# Antibody variants against a PqqD family protein

Target, a PqqD family protein: MERDEKSSVTLSSSETQEHLPEGTKEENVRVFRANPNFLLREVAGESVLVPVGEAGMFENSVISLNETCSFLWKLFQEPRSAEDVIAEARKEYSDPDGEMEQGIKDFIREYLQYGLLKEE

Starting antibody Fv, numbered sequentially along each chain: VH: QITLKESGPTLVKPTQTLTLTCTVSGFSLTKYGVHWIRQPPGKALEWLGVILLRGAVFYNAAFMSRLTITKDNSKNQVVLTMNNMDPVDTATYYCARSMKDSGVIDYWGQGTLVTVSS VL: DIQMTQSPSSLSASVGDRVTITCKASQDIDDDLAWYQQKPGKAPKLLIYDASTRFTGVPDRFSGSGYGTDFTFTISSLQPEDIATYFCQQYYKLPQTFGQGTKLEIK

Predicted structure:
């Protein structure tokens, strides 16, 4: 595994992304931000999201993130588009299989489903 | 054909660590999350956790101190590890696939009964 | 945790009968409810999701309805192969939770 390789983006491009917009930067750009009711903490070398405040949907669950998910989570501490996050990930990780873009879109879709990301 | 199959020991002594492997076929672990669920004899099903596409794991807080879920996408395997087993942990353990873009579980393994006793 | 209360616990019916099973959530779960069939010694199978949507390949005689806290599962004309345990599941919140099941037998 390459240093810049442990990206969560190793996915086929055959799946749909109907939730994420297709279009121009201006009128179709969707922006996402990490739900502020989850704090990232390090416990014994493991990254964990801790629900705080009004995170009631996850009160009885604990969320563990691997390295690439933690990297993406940190980027979403500020409002960002999918394109912004892809650009930042390319600075830190190689994409030998060409799957980074779809993988980041899948991350966004999955985390929106669970309320970990919010669209702004 | 979508299948999930649980494998591992069927008898474990108290305090030992249980390790179960879920081997999947017909879909990619990079595209679907996988749940672990158990059913104690005569009781309702209990959700243990789900491992997501990128390897993040949601755990049921009741089990989090003893439970680890990992996966190897290239081997099509999801692994459950549960420490400090007790007779009350006797149950049938299932792995199951999360439907795409939904929290619903669409395909289940056949389950494996794990008995915890001296 | 959201409690799922299923009734009845067991049910005996004749071939051709209409069978109804209910599931009640302890709080509003919108339509985030699924129904499963499990035959003895077999893996559970998804029948209905989003309260009323039949999963691929599920016969028309199986249906579901409800929204909020009260949900109903119906077999319009019971067939011999429908002997199984049926259970509901909510996926509105984590941890996901399940009804205790309804054992269906043929008279």
């Amino acid at each position: 595994m390459e240093r810049d390789e442990k990206s969560s983006v190793t996915l086929s491009s055959s799946e749909t992304q109907e939730h994420l917009p297709e279009g121009t930067k201006e009128e179709n750009v969707r922006v996402f931000r990490a739900n502020p009711n989850f704090l990232l903490r390090e416990v014994a070398g493991e990254s964990v999201l801790v629900p705080v405040g009004e995170a009631g949907m996850f009160e009885n669950s604990v969320i563990s993130l691997n390295e690439t998910c933690s990297f993406l989570w940190k980027l979403f501490q500020e409002p960002r588009s999918a394109e912004d996050v892809i650009a930042e990930a390319r600075k830190e990780y190689s994409d030998p299989d060409g799957e980074m873009e779809q993988g980041i879109k899948d991350f966004i879709r999955e985390y929106l489903q669970y309320g970990l990301l919010k669209e702004e | 054909q979508i299948t999930l199959k649980e494998s591992g020991p069927t008898l474990v002594k108290p305090t030992q660590t249980l390790t179960l492997t879920c081997t999947v076929s017909g879909f990619s672990l990079t595209k679907y999350g996988v749940h672990w669920i158990r059913q104690p004899p005569g009781k309702a099903l209990e959700w243990l956790g789900v491992i997501l596409l990128r390897g993040a794991v949601f755990y049921n807080a009741a089990f989090m101190s003893r439970l680890t879920i990992t996966k190897d996408n290239s081997k099509n395997q999801v692994v459950l590890t549960m420490n400090n087993m007790d007779p009350v942990d006797t149950a049938t353990y299932y792995c199951a696939r999360s439907m795409k873009d939904s929290g619903v579980i669409d395909y289940w393994g056949q389950g494996t009964l794990v008995t915890v006793s001296s | 945790d959201i409690q799922m209360t299923q009734s009845p616990s067991s049910l005996s019916a004749s071939v051709g009968d209409r069978v109804t099973i209910t599931c009640k959530a302890s709080q509003d779960i919108d339509d985030d409810l699924a129904w499963y069939q499990q035959k003895p010694g077999k893996a559970p199978k998804l029948l209905i999701y989003d309260a009323s949507t039949r999963f691929t390949g599920v016969p028309d005689r199986f249906s579901g309805s409800g929204y909020g806290t009260d949900f109903t599962f119906t077999i319009s004309s019971l067939q011999p192969e429908d002997i199984a345990t049926y259970f509901c599941q909510q996926y509105y919140k984590l941890p996901q939770t399940f009804g205790q099941g309804t054992k269906l037998e043929i008279k």

All structures and binding outcomes here are computed predictions, not measurements.

## Trial 1: heavy R to L at position 54, light L to T at position 94

Do these mutations make a better or a worse binder?

Result: A far better predicted binder, which becomes the parent sequence. Heavy L54 gives up arginine's salt bridge to target D106 and rests against target F107, while heavy K31 now pairs with D106. Light T94 trades contacts with target F58 and Y114 for hydrogen bonds to S61. Leucine plausibly suits its aromatic neighbour, though either mutation could drive the gain.

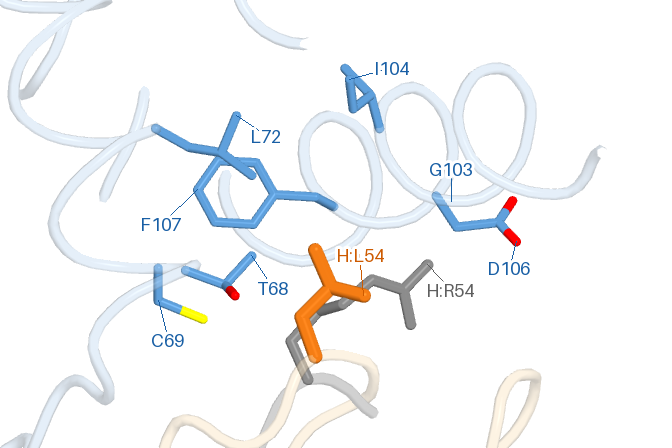
Heavy R (gray) to L (orange) at position 54, near target D106 and F107 (blue). Dashes in these pictures mark polar contacts in a single prediction; the text follows the consensus of the predictions, so the two can differ.

## Trial 2: heavy F to L at position 58, light K to S at position 93

True or false: this pair changes binding very little?

Result: False; predicted binding improves, and both mutations are kept. Heavy L58 still meets target I63 and Y114, but leaves L116. Light S93 touches target M57 and hydrogen-bonds to its backbone, where lysine had no stable partner. Smaller side chains may fit more comfortably here.

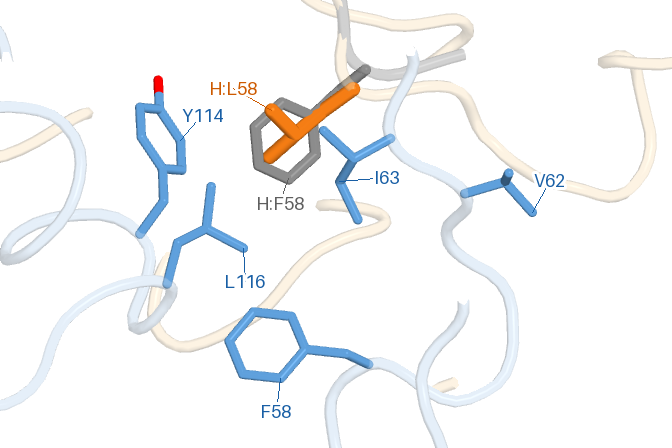
Heavy F to L at position 58, near target I63, Y114 and L116.

## Trial 3: heavy L to Y at position 52, heavy L to D at position 53

Is replacing both leucines good or bad for binding?

Result: Very bad, by prediction; the parent sequence stays. The leucines covered target D106, E110, Y111 and Y114. The variant cannot be placed reliably, so crowding by tyrosine, or repulsion between aspartate and this acidic helix, remains conjecture.

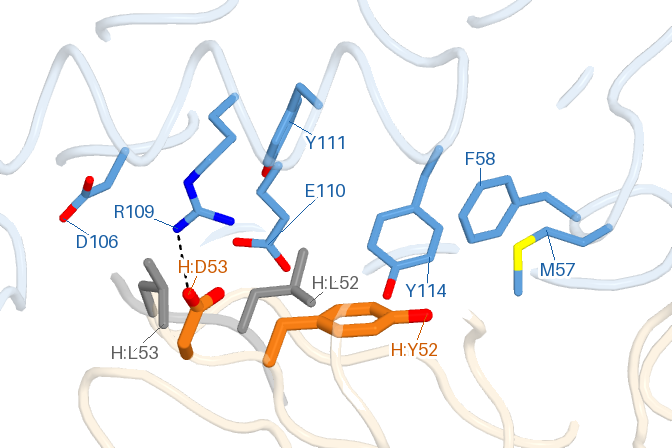
Heavy L to Y at position 52 and L to D at 53, near target D106 and E110.

## Trial 4: heavy L to R at position 54, light T to S at position 94

Might this variant bind more poorly?

Result: Yes, much poorer binding is expected, and it is dropped. Heavy R54 exchanges target F107 for C69 and G103, forming no salt bridge to offset its charge. Light S94 only grazes the target, losing threonine's hydrogen bonds to S61 and its contact with Y114 in the parent sequence.

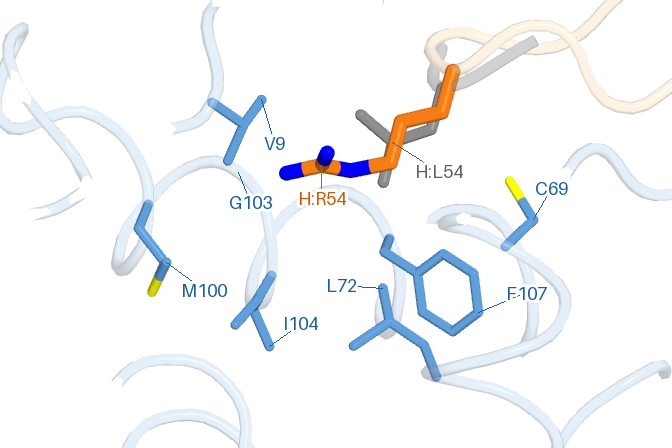
Heavy L to R at position 54, near target C69, G103 and F107.

## Trial 5: heavy L to F at positions 52 and 58

How would two phenylalanines change engagement with the target?

Result: Modelled engagement weakens greatly, so neither is kept. Both retain the leucines' partners, and heavy F58 adds target L116. The contacts do not explain the loss.

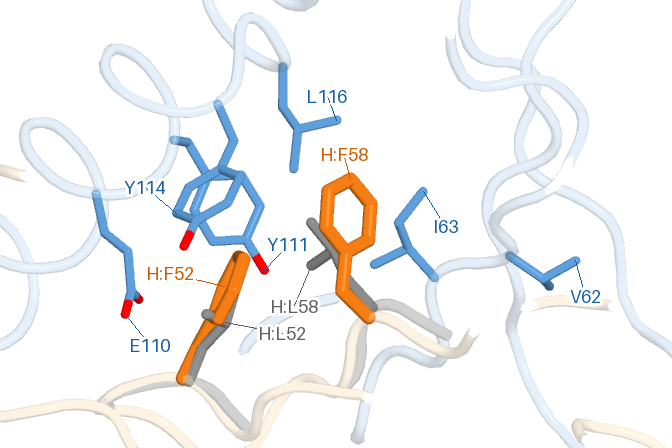
Heavy L to F at positions 52 and 58, near target Y111, Y114 and L116.

## Trial 6: heavy S to M at position 98, light T to G at position 94

Would you judge this binder better or worse?

Result: Far worse in prediction, so it is set aside. Heavy M98 leans on target Y114, which serine only brushed. Light G94 bonds to the target M57 backbone instead of S61. The antibody shifts, and heavy A56 loses target L65 and C69, perhaps because flexible glycine anchors it less firmly.

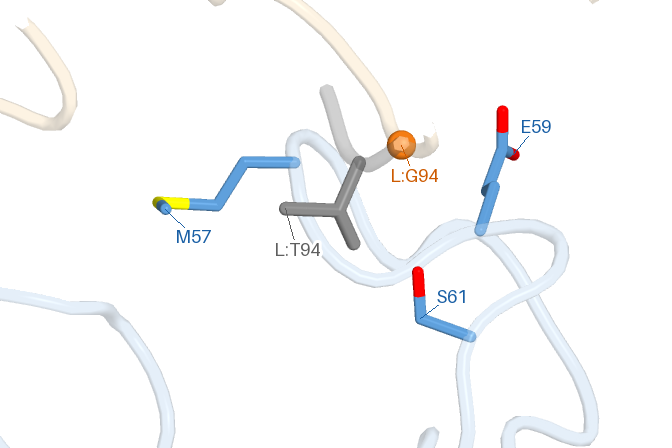
Light T to G at position 94, near target M57 and S61, with the old binder overlaid on the new pose.

## Trial 7: heavy G to T at position 55, light S to L at position 93

True or false: these mutations hardly affect binding?

Result: False; computed binding deteriorates sharply, and both are discarded. Heavy T55, like glycine, only skims the target. Light L93 still touches target M57 but has no hydroxyl to bond with its backbone. Contacts with target L65, C69 and Y111 also disappear.

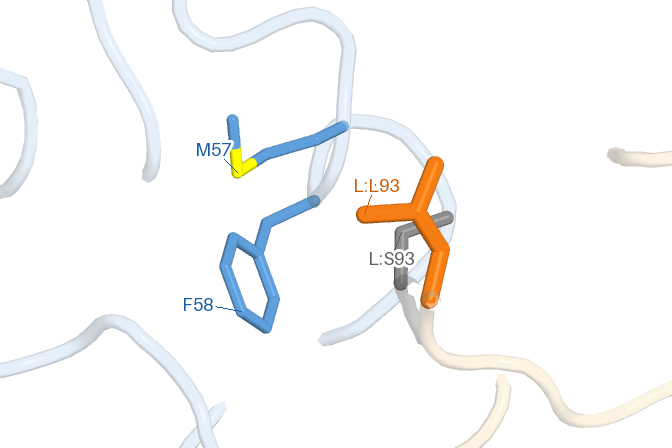
Light S to L at position 93, near target M57 and F58.

## Trial 8: light Y to M at position 92, light T to M at position 94

Are two methionines good or bad for binding?

Result: Good; predicted binding improves, and both join the parent sequence. Light M92 keeps tyrosine's contact with target M57. Light M94 swaps hydrogen bonds to target S61 for a backbone bond to M57, and reaches target F58 as well as Y114. Its pliable, nonpolar side chain may suit these rings.

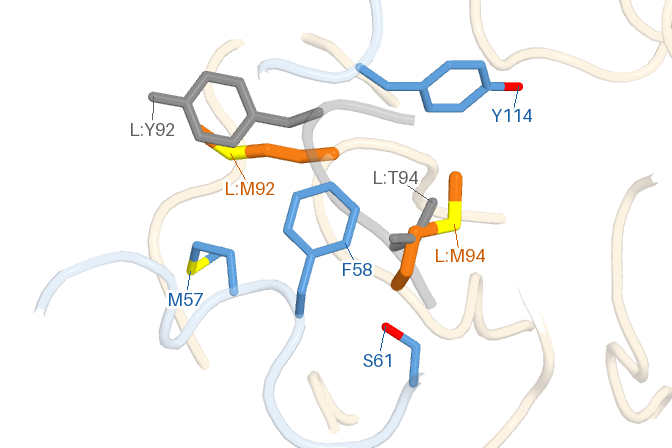
Light Y to M at position 92 and T to M at 94, near target M57, F58 and Y114.

## Trial 9: heavy A to M at position 56, light M to N at position 94

Should we expect poorer binding from this pair?

Result: Yes, far poorer binding is predicted; the parent sequence stands. Heavy M56 leaves target C69 and reaches I63, Y111 and L116. Polar light N94 keeps the backbone bond but loses target F58 and Y114. The added bulk apparently cannot compensate, and may itself hurt.

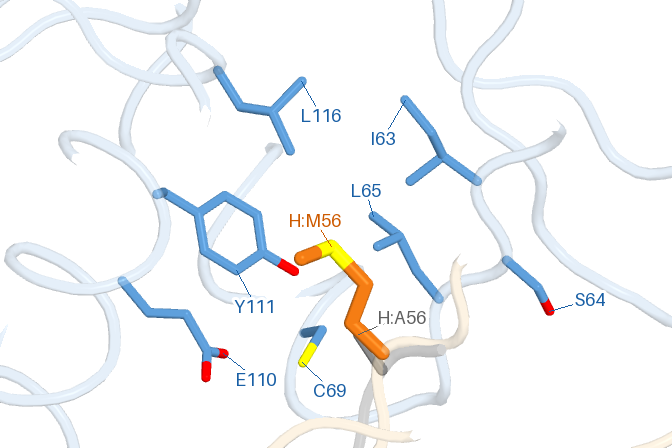
Heavy A to M at position 56, near target I63, L65 and Y111.

## Trial 10: heavy L to E at position 58, light M to L at position 92

What would these mutations do to engagement?

Result: They greatly weaken predicted engagement and are dropped. Heavy E58 hydrogen-bonds to target S61, but loses Y114 and approaches target E59, which probably repels it. Light L92 no longer holds target M57.

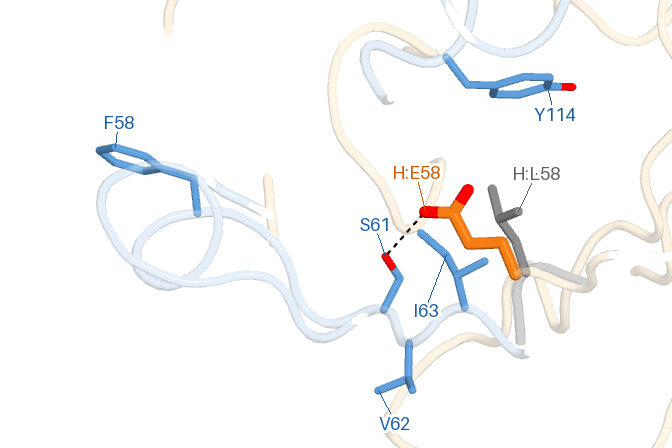
Heavy L to E at position 58, near target S61, I63 and Y114.

## Trial 11: heavy K to N at position 31, heavy L to R at position 53

Does this pair give a better or a worse binder?

Result: A much worse predicted binder, which is not kept. Neutral heavy N31 loses the salt bridge to target D106. Heavy R53 forms its own, but sits near the likewise positive target R109, a possible source of repulsion.

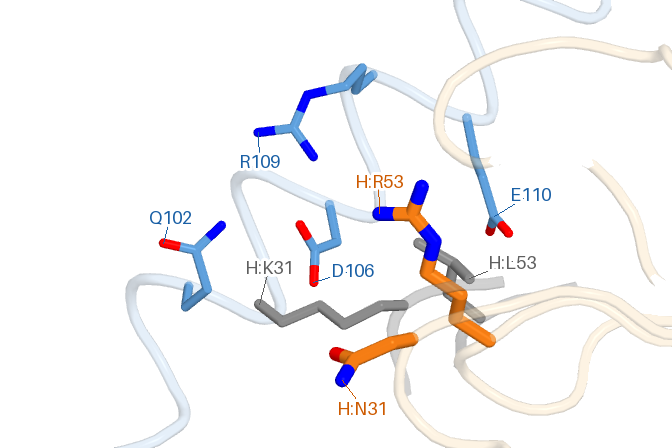
Heavy K to N at position 31 and L to R at 53, near target D106 and R109.

## Trial 12: heavy A to K at position 56, heavy Y to F at position 59

True or false: binding stays about the same?

Result: False; predicted binding falls steeply, so the parent sequence remains. Heavy A56 lay against target L65 and C69, and heavy Y59 against S64. Lysine may be too large or too charged there, but no dependable pose shows the cause.

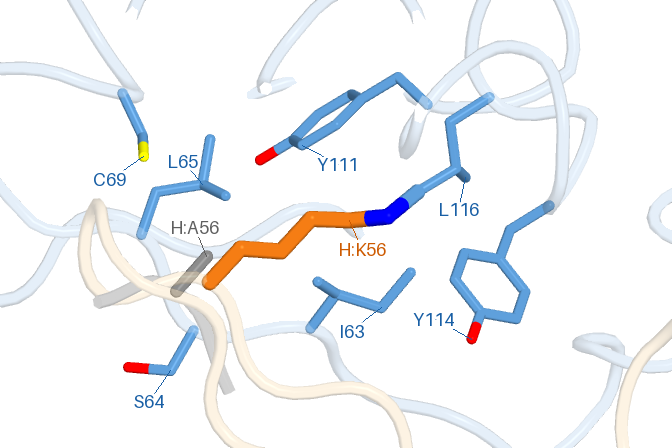
Heavy A to K at position 56, near target L65 and C69.

## Trial 13: heavy L to W at position 52, light M to V at position 94

Good or bad for binding: tryptophan with valine?

Result: Very bad, as modelled; neither is retained. Heavy W52 adds target L116, while shorter light V94 trades target Y114 for S61. Heavy L58 also loses Y114, suggesting disturbed packing around that ring.

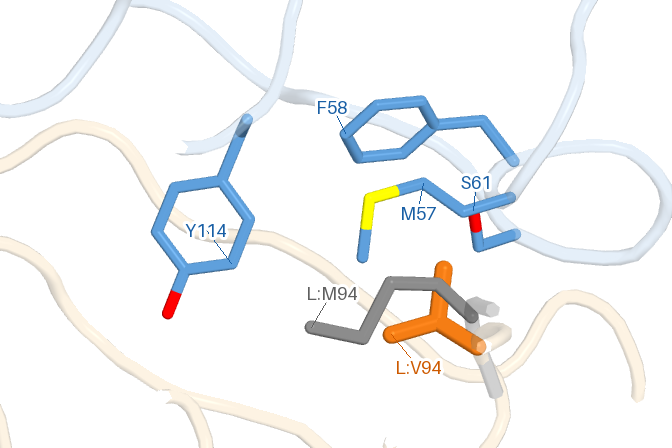
Light M to V at position 94, near target F58, S61 and Y114.

## Trial 14: heavy A to V at position 56, heavy Y to H at position 59

Might these mutations weaken binding?

Result: Yes, much weaker binding is expected, and both are discarded. Branched valine may crowd target L65 and C69 where alanine fitted, but without a trustworthy pose the cause is unclear, and histidine could also be responsible.

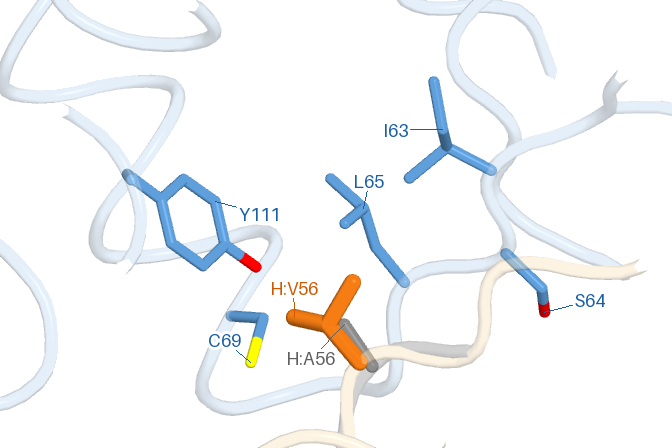
Heavy A to V at position 56, overlaid on the earlier pose near target L65 and C69.

## What this target wants from a binder

The highest-ranked design comes from trial 8: VH: QITLKESGPTLVKPTQTLTLTCTVSGFSLTKYGVHWIRQPPGKALEWLGVILLLGAVLYNAAFMSRLTITKDNSKNQVVLTMNNMDPVDTATYYCARSMKDSGVIDYWGQGTLVTVSS VL: DIQMTQSPSSLSASVGDRVTITCKASQDIDDDLAWYQQKPGKAPKLLIYDASTRFTGVPDRFSGSGYGTDFTFTISSLQPEDIATYFCQQYMSMPQTFGQGTKLEIK

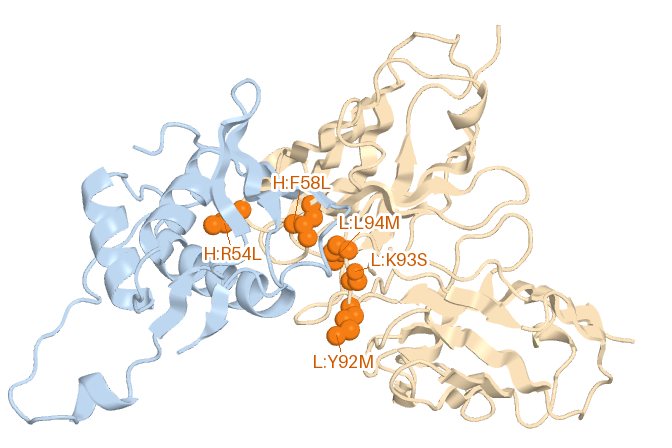
The final complex, with target pale blue, binder pale orange and side chains differing from the start as orange spheres.

Mutations came in pairs, so preferences at single positions are inferences. The predictions favor leucines at heavy 52, 53, 54 and 58, against the target helix spanning D106 to Y114, and a small alanine at heavy 56. Heavy V57 and Y59 pair their backbones with target S64 and V62, while heavy K31 and D101 form salt bridges to target D106 and R109. On the light chain, M92, S93 and M94 are favored around target M57, with M94 extending to target F58 and Y114.

The predictions disfavor variants with aromatic rings at heavy 52, charges at heavy 53, 54 or 58, larger residues at heavy 56, or S, G, N or V at light 94. They favor moderately sized nonpolar side chains over bulk that merely touches more of the target.